Target, shikimate kinase from Pseudomonadota: MAVQPPNRTIFLVGMMGAGKSTIGKALAALMGTKFVDLDRELEERCGVSIPHIFETEGEAGFRCRETRLLQEYAKASDMVVATGGGVVTREENREILKASPAVAVHLKVSPEECFRRTQGTDRPLLQCADPMEKICRLLQERGPLYEEVADISYETDGMKAARAAQELLNSIHQHQLVKEQE

Starting design, a 68-residue minibinder: SEEERKRAIRLIIILVFDEFLKLLRAVDEPRADRLQERFYELAMEGAPNEELIGVLNELRDVVIKVYQ

The site spans two helical stretches of the target, one bearing A26, A29 and L30, the other A162, R163, Q166, L169, N170 and H173, together with nearby loops. Helix 1 of the binder meets it through R7, R10, L11, I14, L15 and D18, and helix 2 through F39, Y40, A43 and M44. All structures and affinity changes described here are computed, and none has been measured.

## Trial 1: L15→I

Binder L15, in helix 1, rests against target N170 and H173. Replacing it with isoleucine decreases predicted affinity sharply, and the binder can no longer be placed reliably. The two side chains are isomers, so shape is the likely cause: branching next to the backbone may fit poorly here. The starting design remains the current lead.

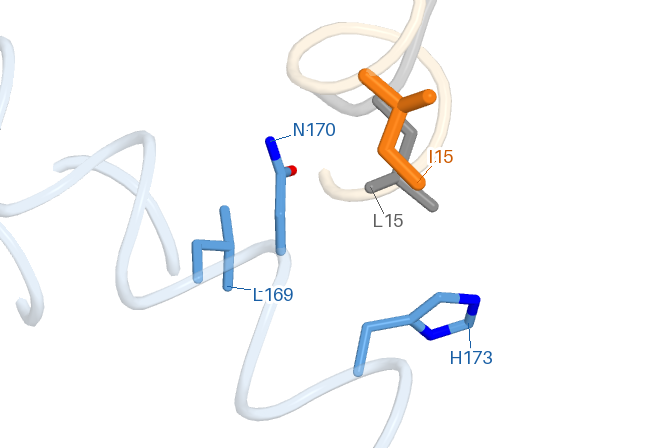
L15→I beside target L169, N170 and H173, with the old side chain gray, the new one orange and target residues blue. The close-ups each come from a single predicted structure, whose polar contacts are dashed; only those that persist from model to model count as bonds in the text.

## Trial 2: D18→S + F39→W

In helix 1, binder D18 contacts target Q166 and hydrogen-bonds to N170, while in helix 2, binder F39 lies against target L30. Predicted affinity decreases, and the pair is dropped. No dependable binding geometry emerges. Serine may be too short for the hydrogen bond, or tryptophan too bulky, but their effects cannot be separated.

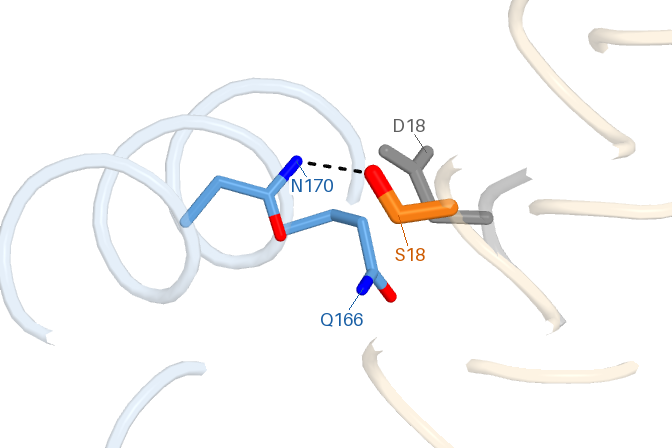
D18→S with target Q166 and N170.

## Trial 3: L11→Q

Binder L11, in helix 1, touches target L169 and H173. Glutamine brings a large decrease in predicted affinity and is discarded. The binder's placement becomes uncertain, plausibly because a polar amide is a poor partner for the hydrophobic side chain of target L169.

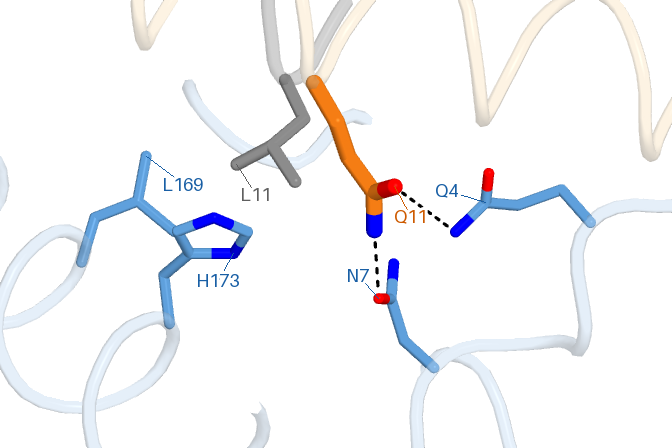
L11→Q among target Q4, N7, L169 and H173.

## Trial 4: R10→K + D18→E

Binder R10, in helix 1, hydrogen-bonds to the backbone of target A29 and L30 and contacts M31 and G32. Binder D18 engages target Q166 and N170. With both substitutions, predicted affinity is essentially unchanged, and neither is kept.

The binder is now modelled in a different pose, with K10 grazing target E55 and E18 against target S49. The similar outcome therefore does not show that these charge-preserving substitutions are tolerated at the original site.

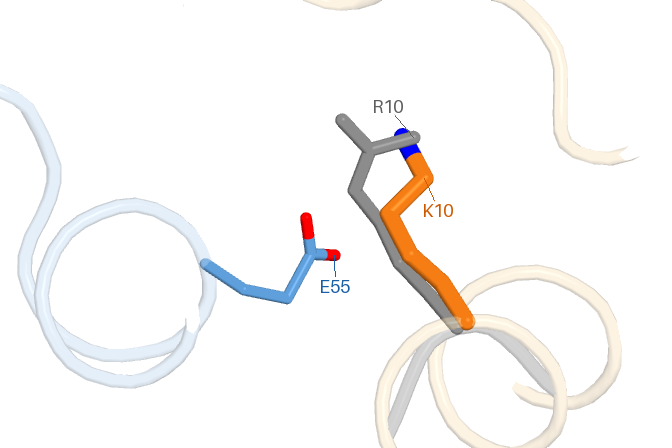
R10→K near target E55, with the old binder superimposed on the new pose.

## Trial 5: Y40→V

Binder Y40, in helix 2, sits on target A26 and A162. Predicted affinity increases with valine, and this variant becomes the current lead.

V40 keeps both alanine contacts and adds target L30. Elsewhere, binder E37 forms a salt bridge with target K160, binder Q36 reaches target A162, and binder L11 reaches target Q4, although binder R10 leaves target M31 and G32. A compact hydrophobic residue probably lets helix 2 settle closer than the tyrosine ring allows.

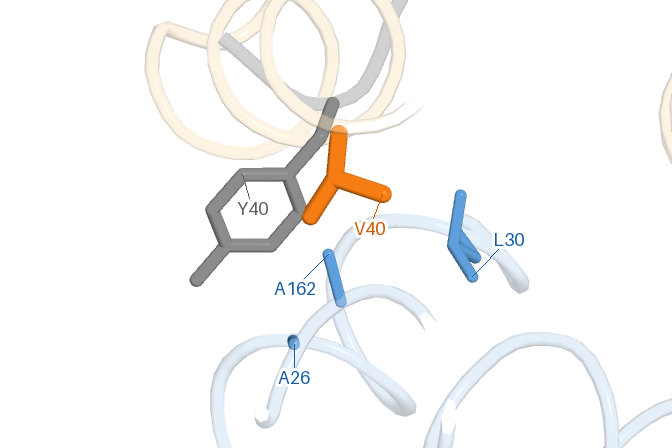
Y40→V against target A26, L30 and A162.

## Trial 6: E37→D

Binder E37, in helix 2, pairs with target K160. Shortening it to aspartate leaves predicted affinity about level, so glutamate stays. The salt bridge survives, suggesting that the flexible lysine can reach either acid, while binder L11 loses its contact with target Q4.

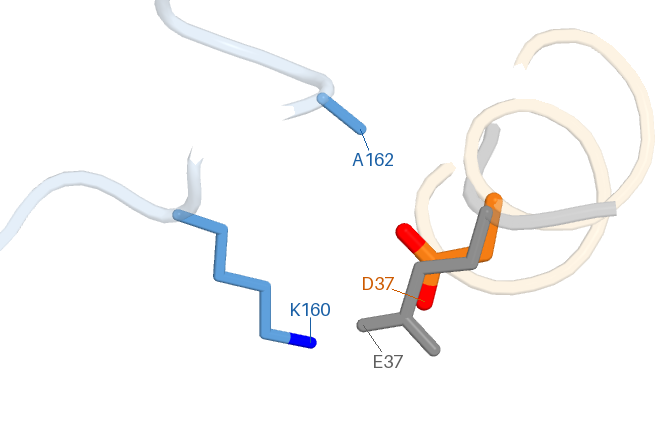
E37→D with target K160 and A162.

## Trial 7: A8→R

Binder A8, in helix 1, only brushes M1, A2 and V3 at the target's N-terminus. Arginine increases predicted affinity and joins the current lead. R8 makes only glancing contact with target M1, V3, Q4 and P5, while binder I14 gains packing against target Q166. These small differences do not clearly explain the gain.

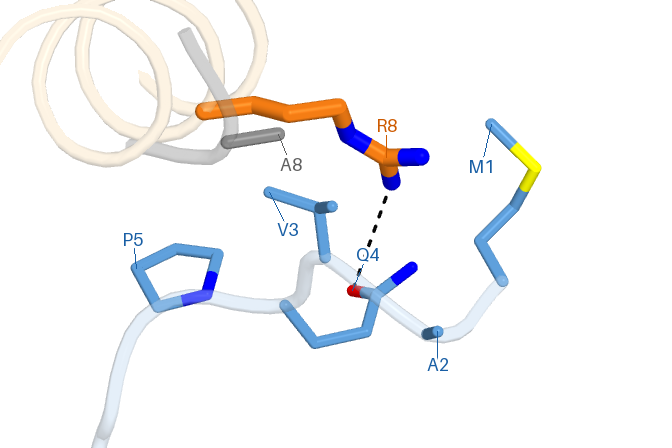
A8→R alongside target M1, A2, V3, Q4 and P5.

## Trial 8: R8→Q

Glutamine replaces binder R8, which skims target M1, V3, Q4 and P5. The result is a decrease in predicted affinity, and R8 is retained. Q8 lightly touches just V3 and Q4 of the target. Since arginine outperforms both alanine and glutamine, its charge or reach may matter, though no salt bridge is evident.

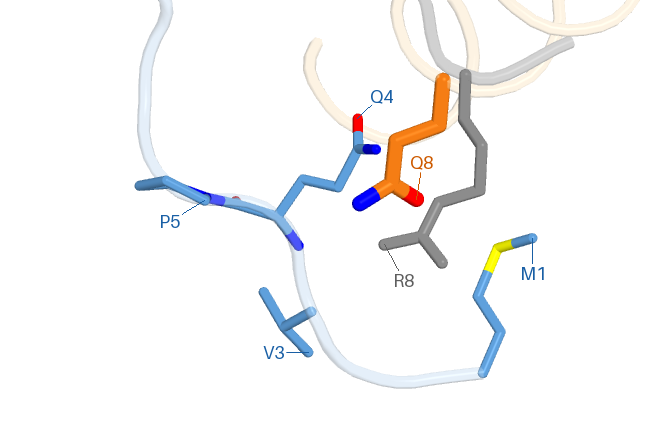
R8→Q near target M1, V3, Q4 and P5.

## Trial 9: I14→V + L15→F

In the current lead, binder I14 contacts target L30, Q166 and L169, and its helix 1 neighbor L15 contacts target H173. Predicted affinity increases greatly, and both substitutions are carried forward.

V14 keeps only target L30, whereas F15 spreads across target M1, L169 and H173. Binder R10 exchanges its hydrogen bond to the target L30 backbone for packing, and binder Q36 loses a hydrogen bond to target Q166. The aromatic ring may bury more surface, with the smaller valine making room, but neither substitution can be credited alone.

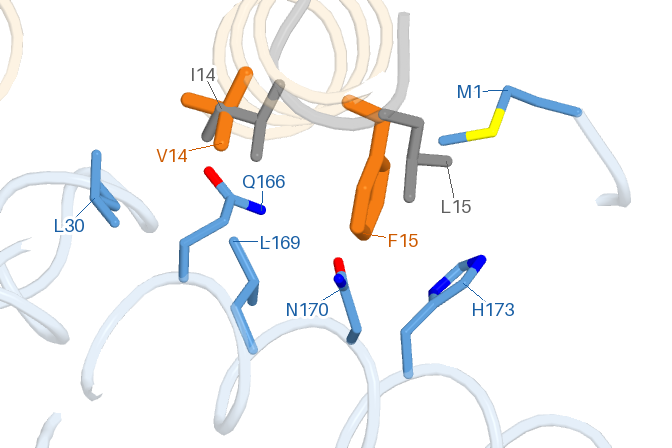
I14→V + L15→F with target M1, L30, Q166, L169, N170 and H173.

## Trial 10: I12→T

Binder I12, in helix 1, has only marginal contact with target M1. Threonine makes no appreciable difference to predicted affinity and is not adopted. T12 grazes target V3, binder L11 gains target V3 and P5, and binder F15 also gains V3. Position 12 appears peripheral, and the added N-terminal contacts seem to contribute little.

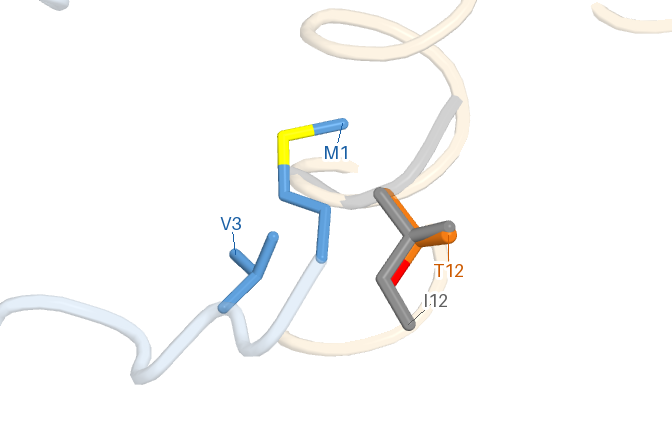
I12→T beside target M1 and V3.

## Trial 11: R10→E + E37→D

Binder R10 hydrogen-bonds to the backbone of target A29 and leans on L30, while binder E37 pairs with target K160. Predicted affinity decreases, leaving the current lead in place.

E10 scarcely reaches target A29 and G32, and binder L11 loses target L169. D37 keeps the salt bridge and is neutral by itself in trial 6, so R10→E is the likelier cause. Unlike arginine, glutamate cannot donate a hydrogen bond to a backbone carbonyl.

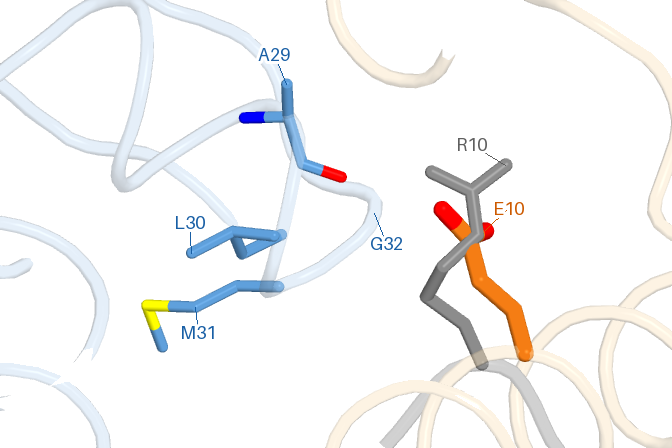
R10→E next to target A29, L30, M31 and G32.

## Trial 12: V14→Q

Binder V14 makes a hydrophobic contact with target L30. With glutamine there, predicted affinity decreases steeply, so valine stays. Q14 lies against target L169 instead, and target Q166 loses binder D18 while gaining packing and a hydrogen bond from binder Q36. Burying a polar amide near the target leucines, where isoleucine and valine both fit, probably costs more than the new bond returns.

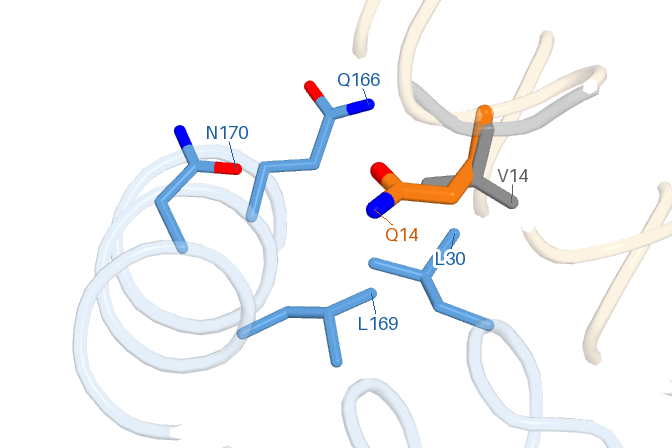
V14→Q among target L30, Q166, L169 and N170.

## Trial 13: M44→I

Binder M44, in helix 2, covers target K25, A26 and A29. Predicted affinity holds roughly steady with isoleucine, and the current lead keeps methionine. I44 retains both alanines but not K25, suggesting that nonpolar cover of the alanines is sufficient here.

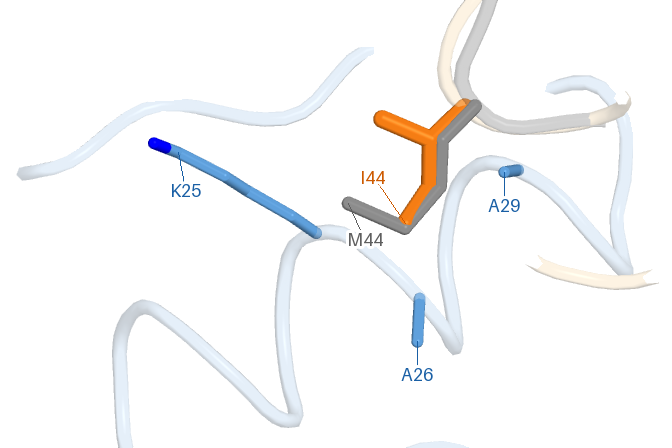
M44→I over target K25, A26 and A29.

## Trial 14: R25→K + A43→L

Binder R25, in helix 1, lies against target R163 despite their like charges, and binder A43, in helix 2, meets target A29. A large decrease in predicted affinity follows, and both substitutions are set aside. The complex has no well-defined arrangement. Because lysine preserves the charge, crowding of the alanine pair by leucine is a plausible cause, but neither substitution is tested alone.

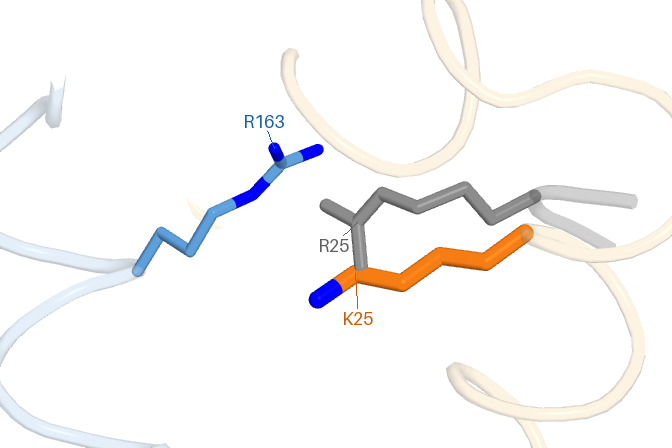
R25→K with target R163.

## Trial 15: Q36→E

Binder Q36, in helix 2, contacts target A162 and R163. Predicted affinity is little changed by glutamate, and Q36 remains. E36 keeps both contacts and forms a salt bridge with target R163, as does binder D18, but binder E29 loses its own bridge to that residue. The acids may be competing for one positive charge.

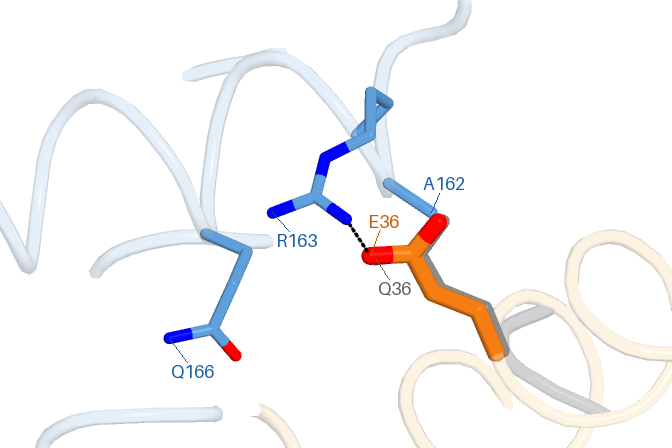
Q36→E beside target A162, R163 and Q166.

## Trial 16: D18→Q

Binder D18 touches target Q166 and hydrogen-bonds to N170. Glutamine decreases predicted affinity and is not kept. Q18 still touches Q166, but the hydrogen bond is gone. That loss, or the loss of negative charge, probably outweighs new contacts from binder L11 to target V3 and P5 and from binder F15 to V3.

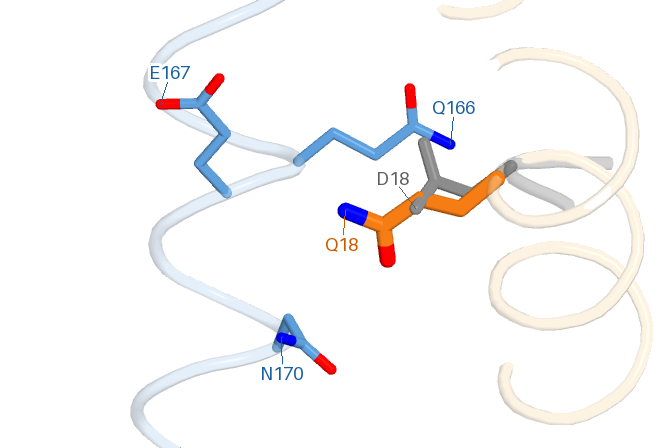
D18→Q with target Q166, E167 and N170.

## Final design and interface preferences

The best design is the lead from trial 9, carrying A8→R + I14→V + L15→F + Y40→V. Its predicted affinity is far above that of the starting design, and its interface is modelled with confidence.

Final sequence: SEEERKRRIRLIIVFVFDEFLKLLRAVDEPRADRLQERFVELAMEGAPNEELIGVLNELRDVVIKVYQ

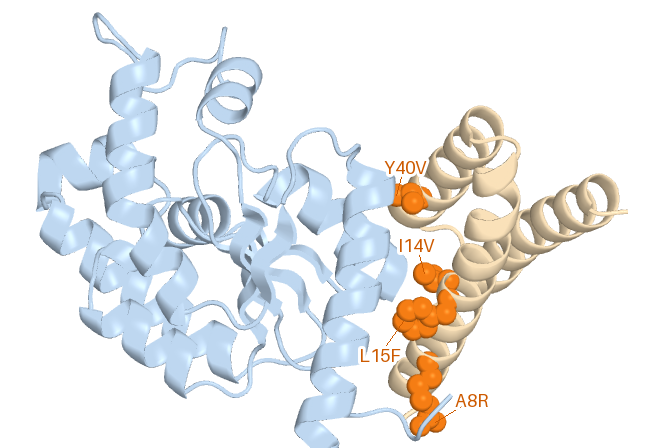
The final complex, with the target pale blue, the binder pale orange and side chains that differ from the start as orange spheres.

The predictions favor a hydrophobic center on binder helix 1, facing target L30, L169 and H173: leucine at position 11, and valine at 14 combined with phenylalanine at 15. Glutamine at 11 or 14 and isoleucine at 15 are strongly disfavored.

On helix 2, they favor nonpolar side chains sized to the target's alanines, A26, A29 and A162. Valine is preferred to tyrosine at binder position 40, and either methionine or isoleucine serves at 44. Enlarging binder F39 or A43 looks risky, although each is tested only alongside another substitution.

Around this center, the predictions favor arginine at binder position 10 to hydrogen-bond with the target backbone, and aspartate at 18 to do so with target N170. Glutamate at 10 and glutamine at 18 are best avoided. Either acid at binder position 37 pairs with target K160, and arginine is preferred at 8 for reasons the contacts leave open. Another acid near target R163, or extra contact with the target's N-terminus, does not in itself increase predicted affinity.